# Recognition of an HTH gntR-type domain-containing protein by a minibinder

The target was an HTH gntR-type domain-containing protein from Lachnospiraceae.

Target sequence: MNKKLEIIINFKTSVPFYEQIVNQIKASILNRELDDGELLPSVRTLAKELEISILTVQKAFESLRQEGIIESVVGKGNYVKYDYIHKIEDEDIQSFESRIESIVREAKKRNLSENELINLVRLFYCD

Starting binder sequence: GEESSEDLEELKELLAEDLMEELQQAARQGFSREEIREDFFSLFILLVEEFIIEGEVDEEEIRELARFAEDFFRAFMEALQ

Predicted structure:
């Protein structure tokens, strides 16, 4: 019996349902609520539980496959792809580095010195 | 078998419901019969491929779903007359 994947569709936002599903599955993998190699619920089961169309769930699963987040085994289903966690951890570091670069650029634009920026970083680490 | 025929009828109902909305959208946009058919069967194939991946249909059930889809499309196009 698969553990229940907890997805909540927000019907009041403009974010497409398939995108909400994609984002929540990604978050569950990052938070280790879905294990590497874990079997996902079927498209039919998930569509029934969420009370949305099977085409919407299929679209979400296809998006996840194209991103390399899940892989399919014919006759068995869709599984969390083992290597994705290592890949996403590297991408998170790169995104963090990019945000740091942006902060430094803004600091230089405002004539904040390197030491002043470092002191701010230290202050937040100490809190 | 016989127990899977109730599951197959449920699959037909789910497909009809989802694909009806797509057919109606394509017709409202003024697509030709050939364009509507191509769009419809492309979506049908995507859904059946997912059922195959998930082990929900065997070869006989796939043939039944294909026959159902053809009849469903034909009935829809006739109703547009």
């Amino acid at each position: 019996m698969n553990k229940k994947l907890e997805i909540i569709i927000n019907f009041k936002t403009s974010v497409p349902f398939y995108e909400q599903i994609v984002n929540q599955i990604k978050a569950s993998i990052l938070n280790r609520e879905l294990d590497d190699g874990e079997l996902l619920p079927s498209v039919r089961t998930l569509a029934k539980e969420l009370e949305i169309s099977i085409l919407t769930v299929q679209k979400a699963f296809e998006s996840l496959r194209q991103e390399g987040i899940i892989e399919s085994v014919v006759g068995k289903g869709n599984y969390v792809k083992y290597d994705y966690i290592h890949k996403i951890e590297d991408e998170d570091i790169q995104s963090f580095e990019s945000r740091i670069e942006s902060i430094v650029r803004e600091a230089k634009k405002r004539n904040l010195s390197e030491n002043e920026l470092i002191n701010l970083v230290r202050l937040f680490y100490c809190d | 078998g016989e127990e899977s025929s109730e599951d197959l009828e449920e699959l037909k109902e789910l497909l009809a419901e989802d694909l009806m909305e797509e057919l109606q959208q394509a017709a409202r946009q003024g697509f030709s019969r050939e364009e509507i058919r191509e769009d419809f069967f492309s979506l049908f194939i995507l859904l059946v491929e997912e059922f195959i991946i998930e082990g929900e249909v065997d070869e006989e059930e796939i043939r039944e779903l294909a026959r159902f889809a053809e009849d469903f499309f034909r009935a829809f196009m006739e109703a547009l007359q």

All structures and effects on binding described here were predicted by computation, and none was measured experimentally.

## Helix 2 and its neighbors at the interface

The first mutant, I53->E in binder helix 2, scored far below the starting design, which served as the reference. I53 had rested against target S72 and G77 while its backbone hydrogen-bonded to that of target G75, K76 and G77. With glutamate, the binder could not be placed reliably, perhaps because a charged group was costly to bury beside these paired backbones.

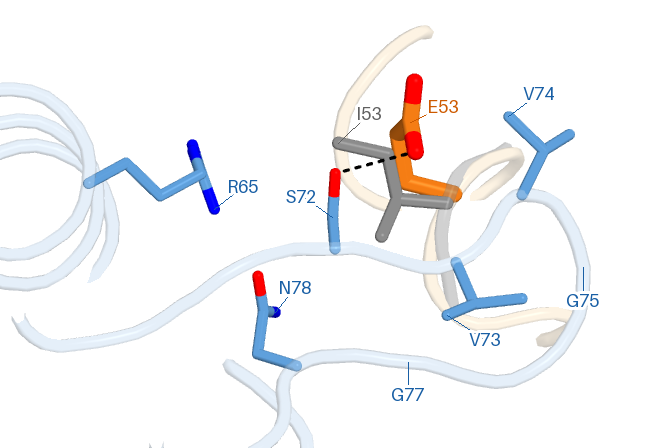
The I53->E site, with the old side chain gray, the new one orange and target residues blue, including R65, S72, G75 and G77. In every panel, a dashed line is a polar contact in that particular model; the description keeps to bonds found in a majority of the models.

L11->V in helix 1, together with F51->K in helix 2, was strongly disfavored by the calculation. L11 had lain against target R44, and F51 had grazed target I54. No dependable binding mode emerged for the mutant. A shorter side chain may have failed to reach the arginine, or lysine may have suited a nonpolar neighbor poorly, but the effects could not be separated.

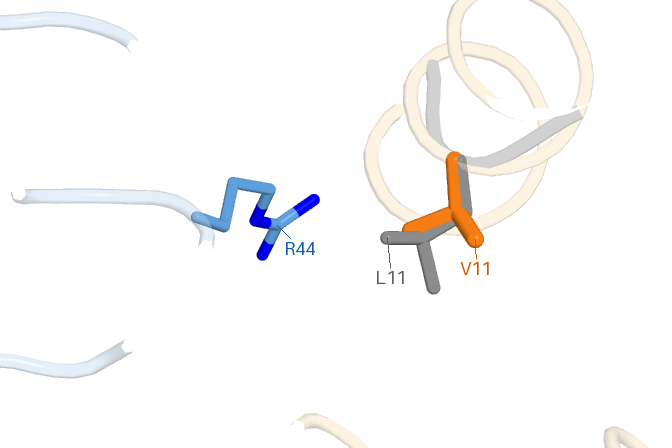
L11->V beside target R44, with the mutant laid onto the reference pose.

The pair E22->K and I53->P ranked far lower than the reference. Binder E22 had leaned on target L55, while I53 had bonded to the backbone of target G75 through G77. The mutant's placement was uncertain. Proline lacks an amide hydrogen and restricts the main chain, so it plausibly disturbed those bonds, although the charge reversal at position 22 may also have contributed.

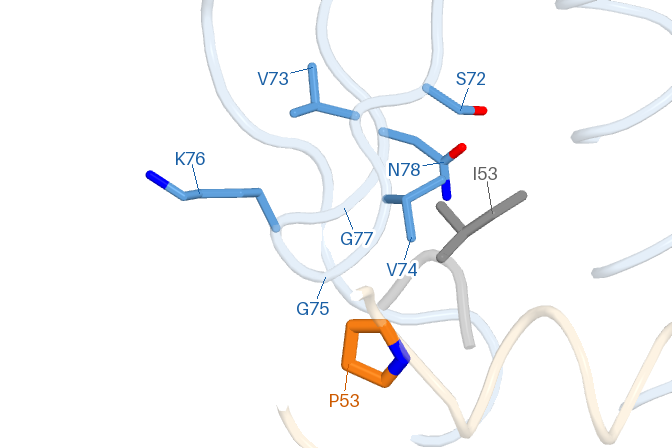
I53->P near target S72 through N78, with the mutant superimposed on the reference pose.

G55->A, in the loop after helix 2, was expected to reduce affinity sharply. The glycine had only brushed target G75. Alanine made fuller contact there, but binder D18 lost its packing against target I54. Glycine can adopt backbone angles that are difficult for other residues, so the added methyl group may have strained the loop.

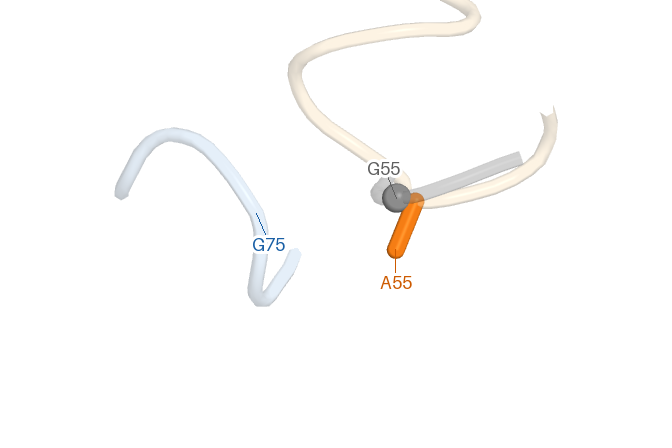
G55->A next to target G75.

E50->D, in helix 2, scored far below the reference. The glutamate had fitted against target V43 and Q58, formed a salt bridge with target R65 and hydrogen-bonded to target N78. Aspartate kept the charge, yet gave no convincing complex. Because it is shorter by one methylene group, the result suggested that reach mattered here.

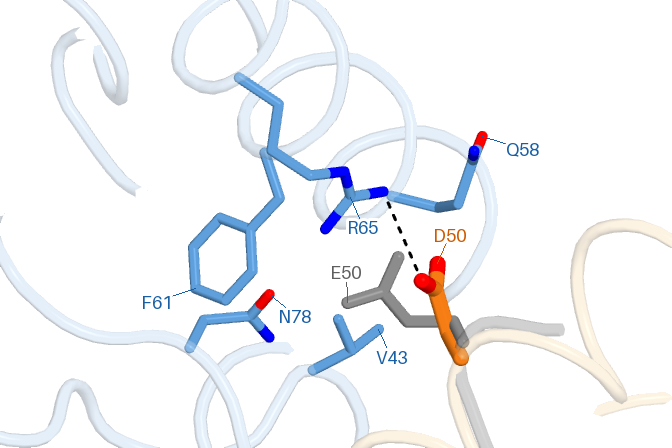
E50->D among target V43, Q58, F61, R65 and N78.

The calculation heavily disfavored L43->F, also in helix 2. Both side chains met target L55, but with phenylalanine, binder D18 and L47 lost their packing against target I54, and binder E22 left target L55. New contacts from binder D7 to target R44 and from binder L15 to target I54 did not compensate. The larger ring appeared to displace its neighbors.

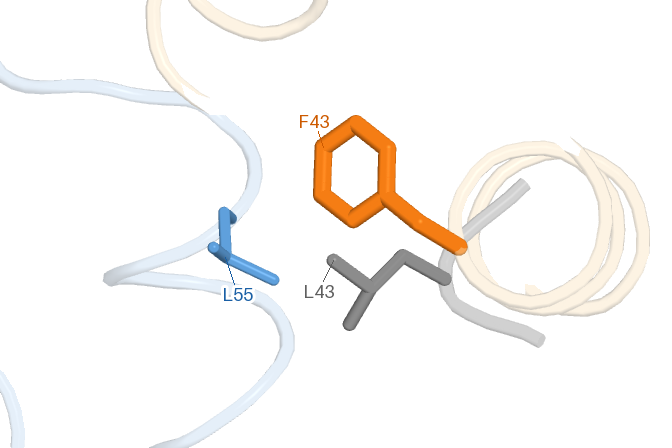
L43->F against target L55.

## Helix 1 near target R44, and accompanying sites

D7->W, near the start of helix 1, ranked lower than the reference. Aspartate had made only marginal contact with target R44, whereas tryptophan lay against it. However, binder E10 lost its salt bridge to that arginine, and binder D18 its packing against target I54. The extra surface was apparently a poor exchange for charge attraction.

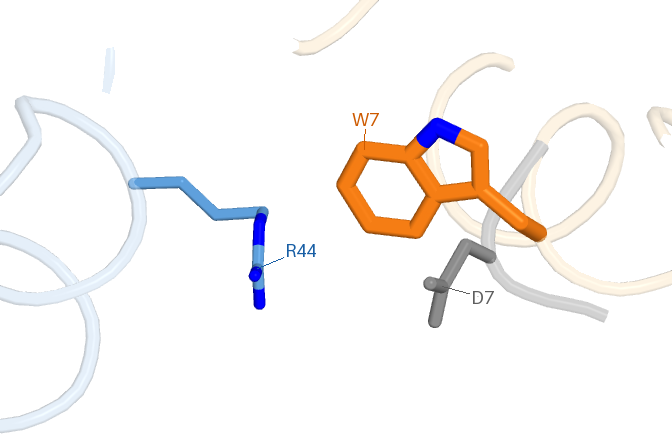
D7->W alongside target R44.

Combining D7->N with I53->L was expected to reduce affinity greatly. N7 hydrogen-bonded to target R44. L53 preserved the backbone bonds and the contact with target S72, but its packing moved from target G77 to V73 and V74. Binder L46 replaced L47 against target Q58, and binder E22 parted from target L55. Either the lost charge or the altered branching could have been responsible.

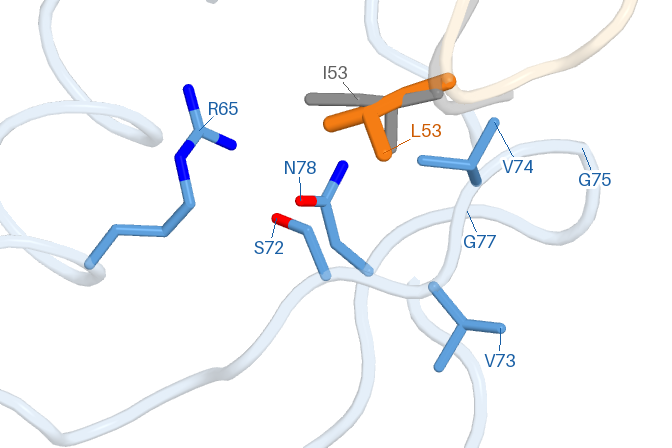
I53->L with nearby target residues, including S72, V73, V74 and G77.

The double mutant D18->Y and E50->Q scored far below the reference. D18 had nestled against target S53, I54 and L55, hydrogen-bonding to the backbone of the latter two, while E50 had paired with target R65. No reliable arrangement was found for the mutant. Tyrosine was probably too bulky to replace the small carboxylate, and glutamine could not form a salt bridge, but neither was tested alone.

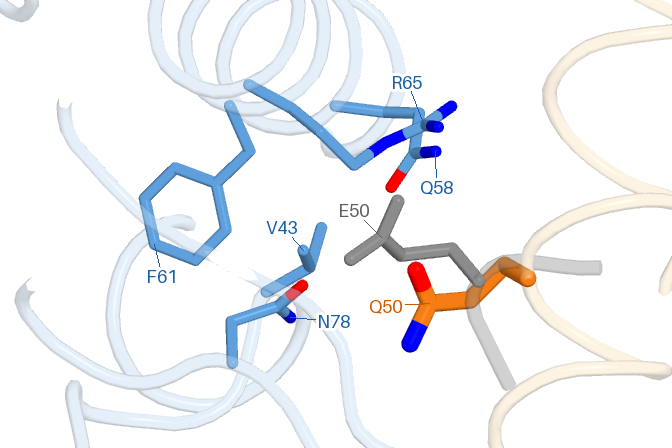
E50->Q surrounded by target V43, Q58, F61, R65 and N78.

D7->Q was disfavored by the calculation. Like aspartate, glutamine only skimmed target R44, so the contacts did not explain the difference. Loss of a negative charge near the arginine was one possible cause.

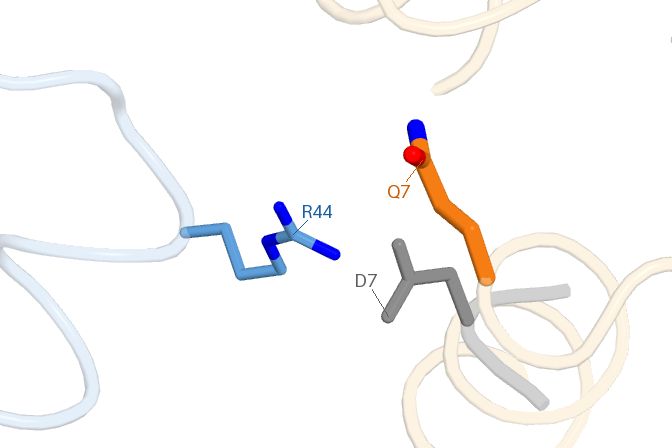
D7->Q close to target R44.

With E10->V, the binder ranked far lower than the reference. The glutamate had formed a salt bridge with target R44, whereas valine found no lasting partner. This single mutation supported the inference that acidic residues around the arginine helped to hold helix 1 in place.

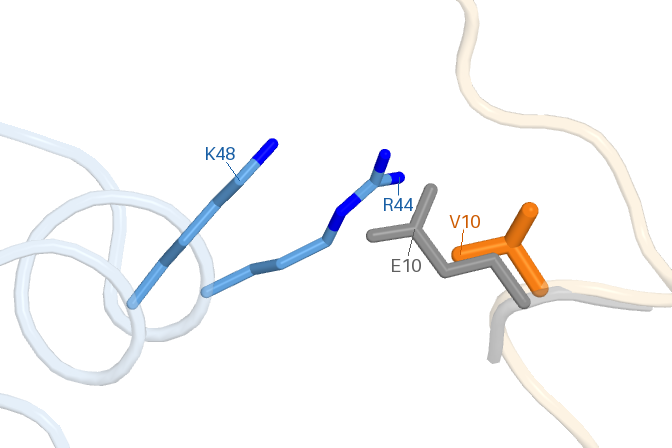
E10->V near target R44 and K48.

The charge reversal D7->K was expected to reduce affinity substantially. Aspartate had sat at the fringe of target R44, and with lysine the binder had no well-defined position. Repulsion between the positive side chains would explain why this mutant fared worse than the neutral single mutants at the same site.

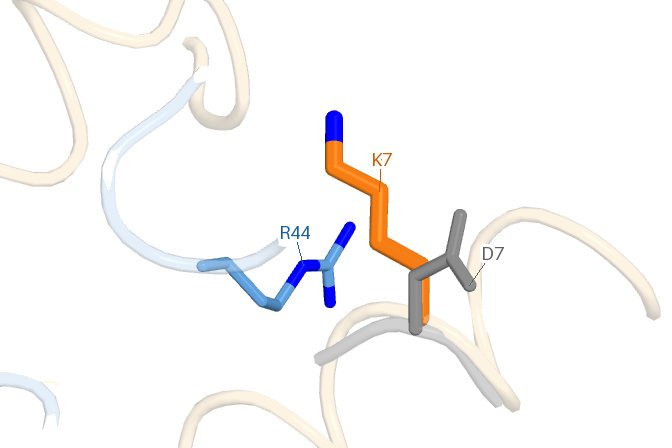
D7->K by target R44, with the mutant overlaid on the reference pose.

## The interface margin and helix 3

L46->A in helix 2, combined with A75->S in helix 3, scored above the starting design. Binder position 46 touched target Q58 only lightly before and after, and binder position 75 had no persistent target contact in either form. The contacts therefore left the gain unexplained, and neither mutation could be credited alone. Both were carried forward in the new reference.

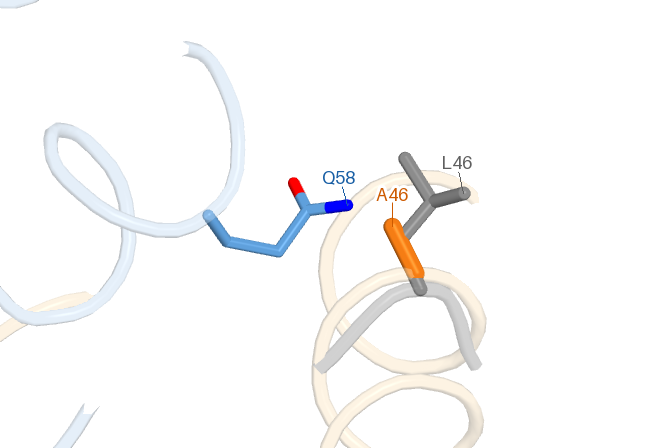
L46->A beside target Q58.

E49->R ranked about level with this reference and was not retained. Neither glutamate nor arginine engaged the target steadily, which probably explained why a charge reversal was tolerated immediately beside binder E50.

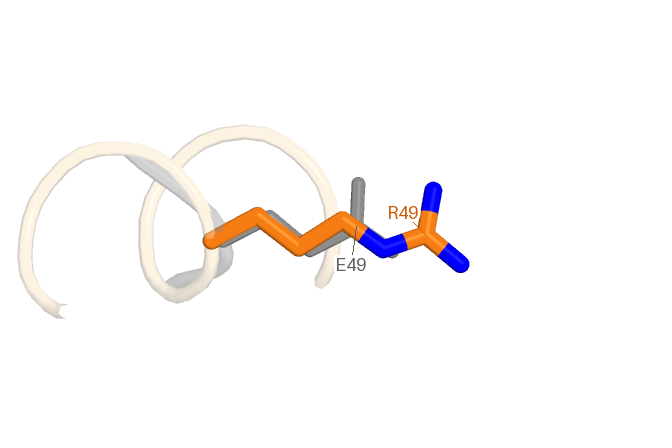
E49->R, with no target residue close enough to be drawn.

## Side chains facing target R44 and L55

E22->D together with the loop mutation E56->L was strongly disfavored by the calculation. The shorter D22 no longer reached target L55. Leucine at position 56 replaced a salt bridge to target R44 with simple packing, and binder L11 lost contact with that arginine. The penalty could have arisen at either site or both.

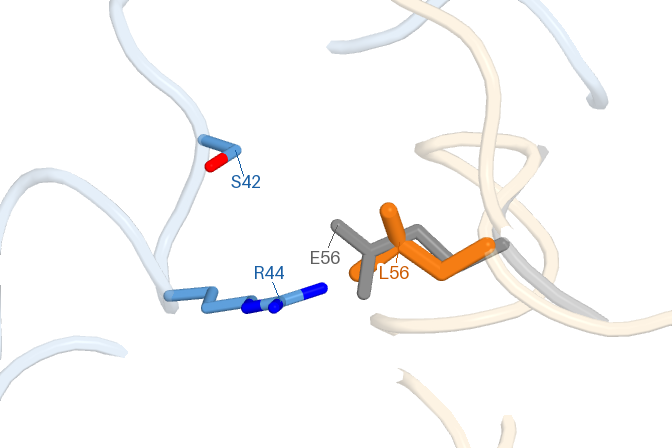
E56->L near target S42 and R44.

A mutant carrying L14->F and I52->F scored far below the reference. F14 kept the leucine's contact with target R44 and added target K48, but binder D7 lost the salt bridge to R44 that it made in this reference. F52 lay against target V74, giving up the backbone hydrogen bond from I52 to target G75. Together, the rings seemed to gain surface at the expense of more valuable polar bonds.

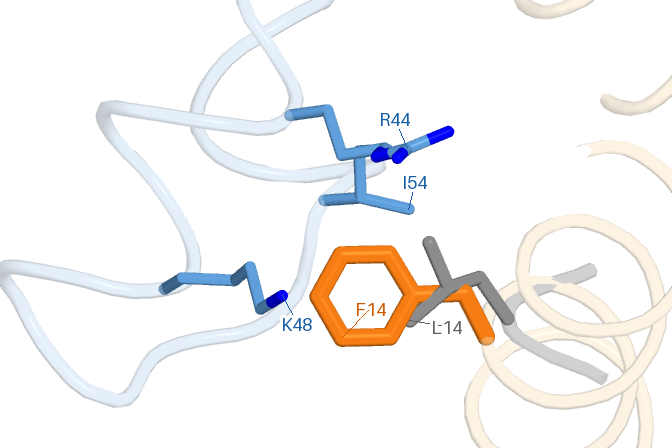
L14->F among target R44, K48 and I54.

L19->F, in helix 1, was expected to enhance affinity and became the new reference. Leucine had made no sustained target contact, whereas phenylalanine reached target L55. Covering this nonpolar side chain apparently outweighed the accompanying losses: the salt bridge from binder E10 to target R44, the hydrogen bond from binder D18 to the backbone of target L55, and the contact of binder L43 with that same leucine.

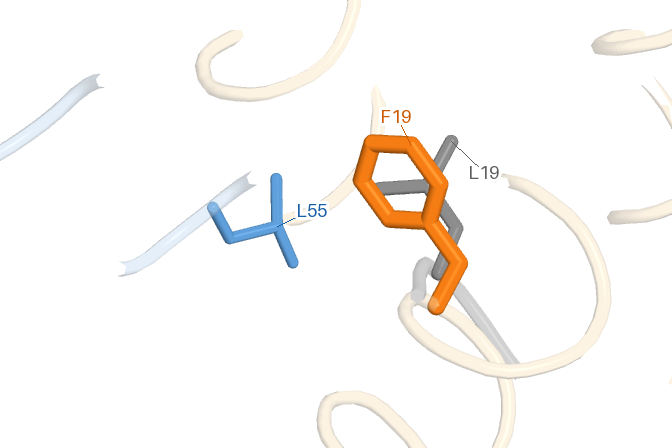
L19->F next to target L55.

## The interface as a whole

The best design carried L19->F, L46->A and A75->S. It ranked far higher than the starting design, and its interface was predicted with confidence.

Final binder sequence: GEESSEDLEELKELLAEDFMEELQQAARQGFSREEIREDFFSLFIALVEEFIIEGEVDEEEIRELARFAEDFFRSFMEALQ

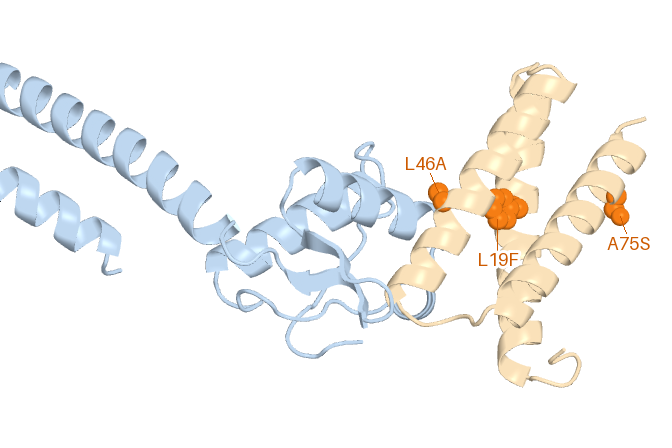
The final complex, with the target pale blue, the binder pale orange and the side chains that differ from the start shown as orange spheres.

The predictions favored a closely fitted polar anchor on binder helix 2. Position 50 was best served by glutamate, long enough to reach target R65 and N78, while binder E54 hydrogen-bonded to target N78 and the backbone of target V43. Binder I52 and I53 paired with the target backbone across G75 to G77. Every mutant that replaced I53 ranked far lower, although only glutamate was tested alone.

Around target I54 and L55, the preferred design combined the small hydrogen-bond acceptor D18 with packing from binder F19, E22, L47 and F51. An aromatic ring facing target L55 was favored at binder position 19 but disfavored at 43. Near target R44, the calculation preferred aspartate at binder position 7, with L11 alongside. Mutants that removed the acids at binder positions 10 or 56 also scored far below their references, although neither salt bridge persisted in the final model.

On these predictions, the changes to avoid were shortening binder E50, replacing I53 or the loop glycine G55, removing negative charge near target R44, and adding bulk that displaced neighboring contacts, unless, as with F19, the new packing appeared to repay the loss.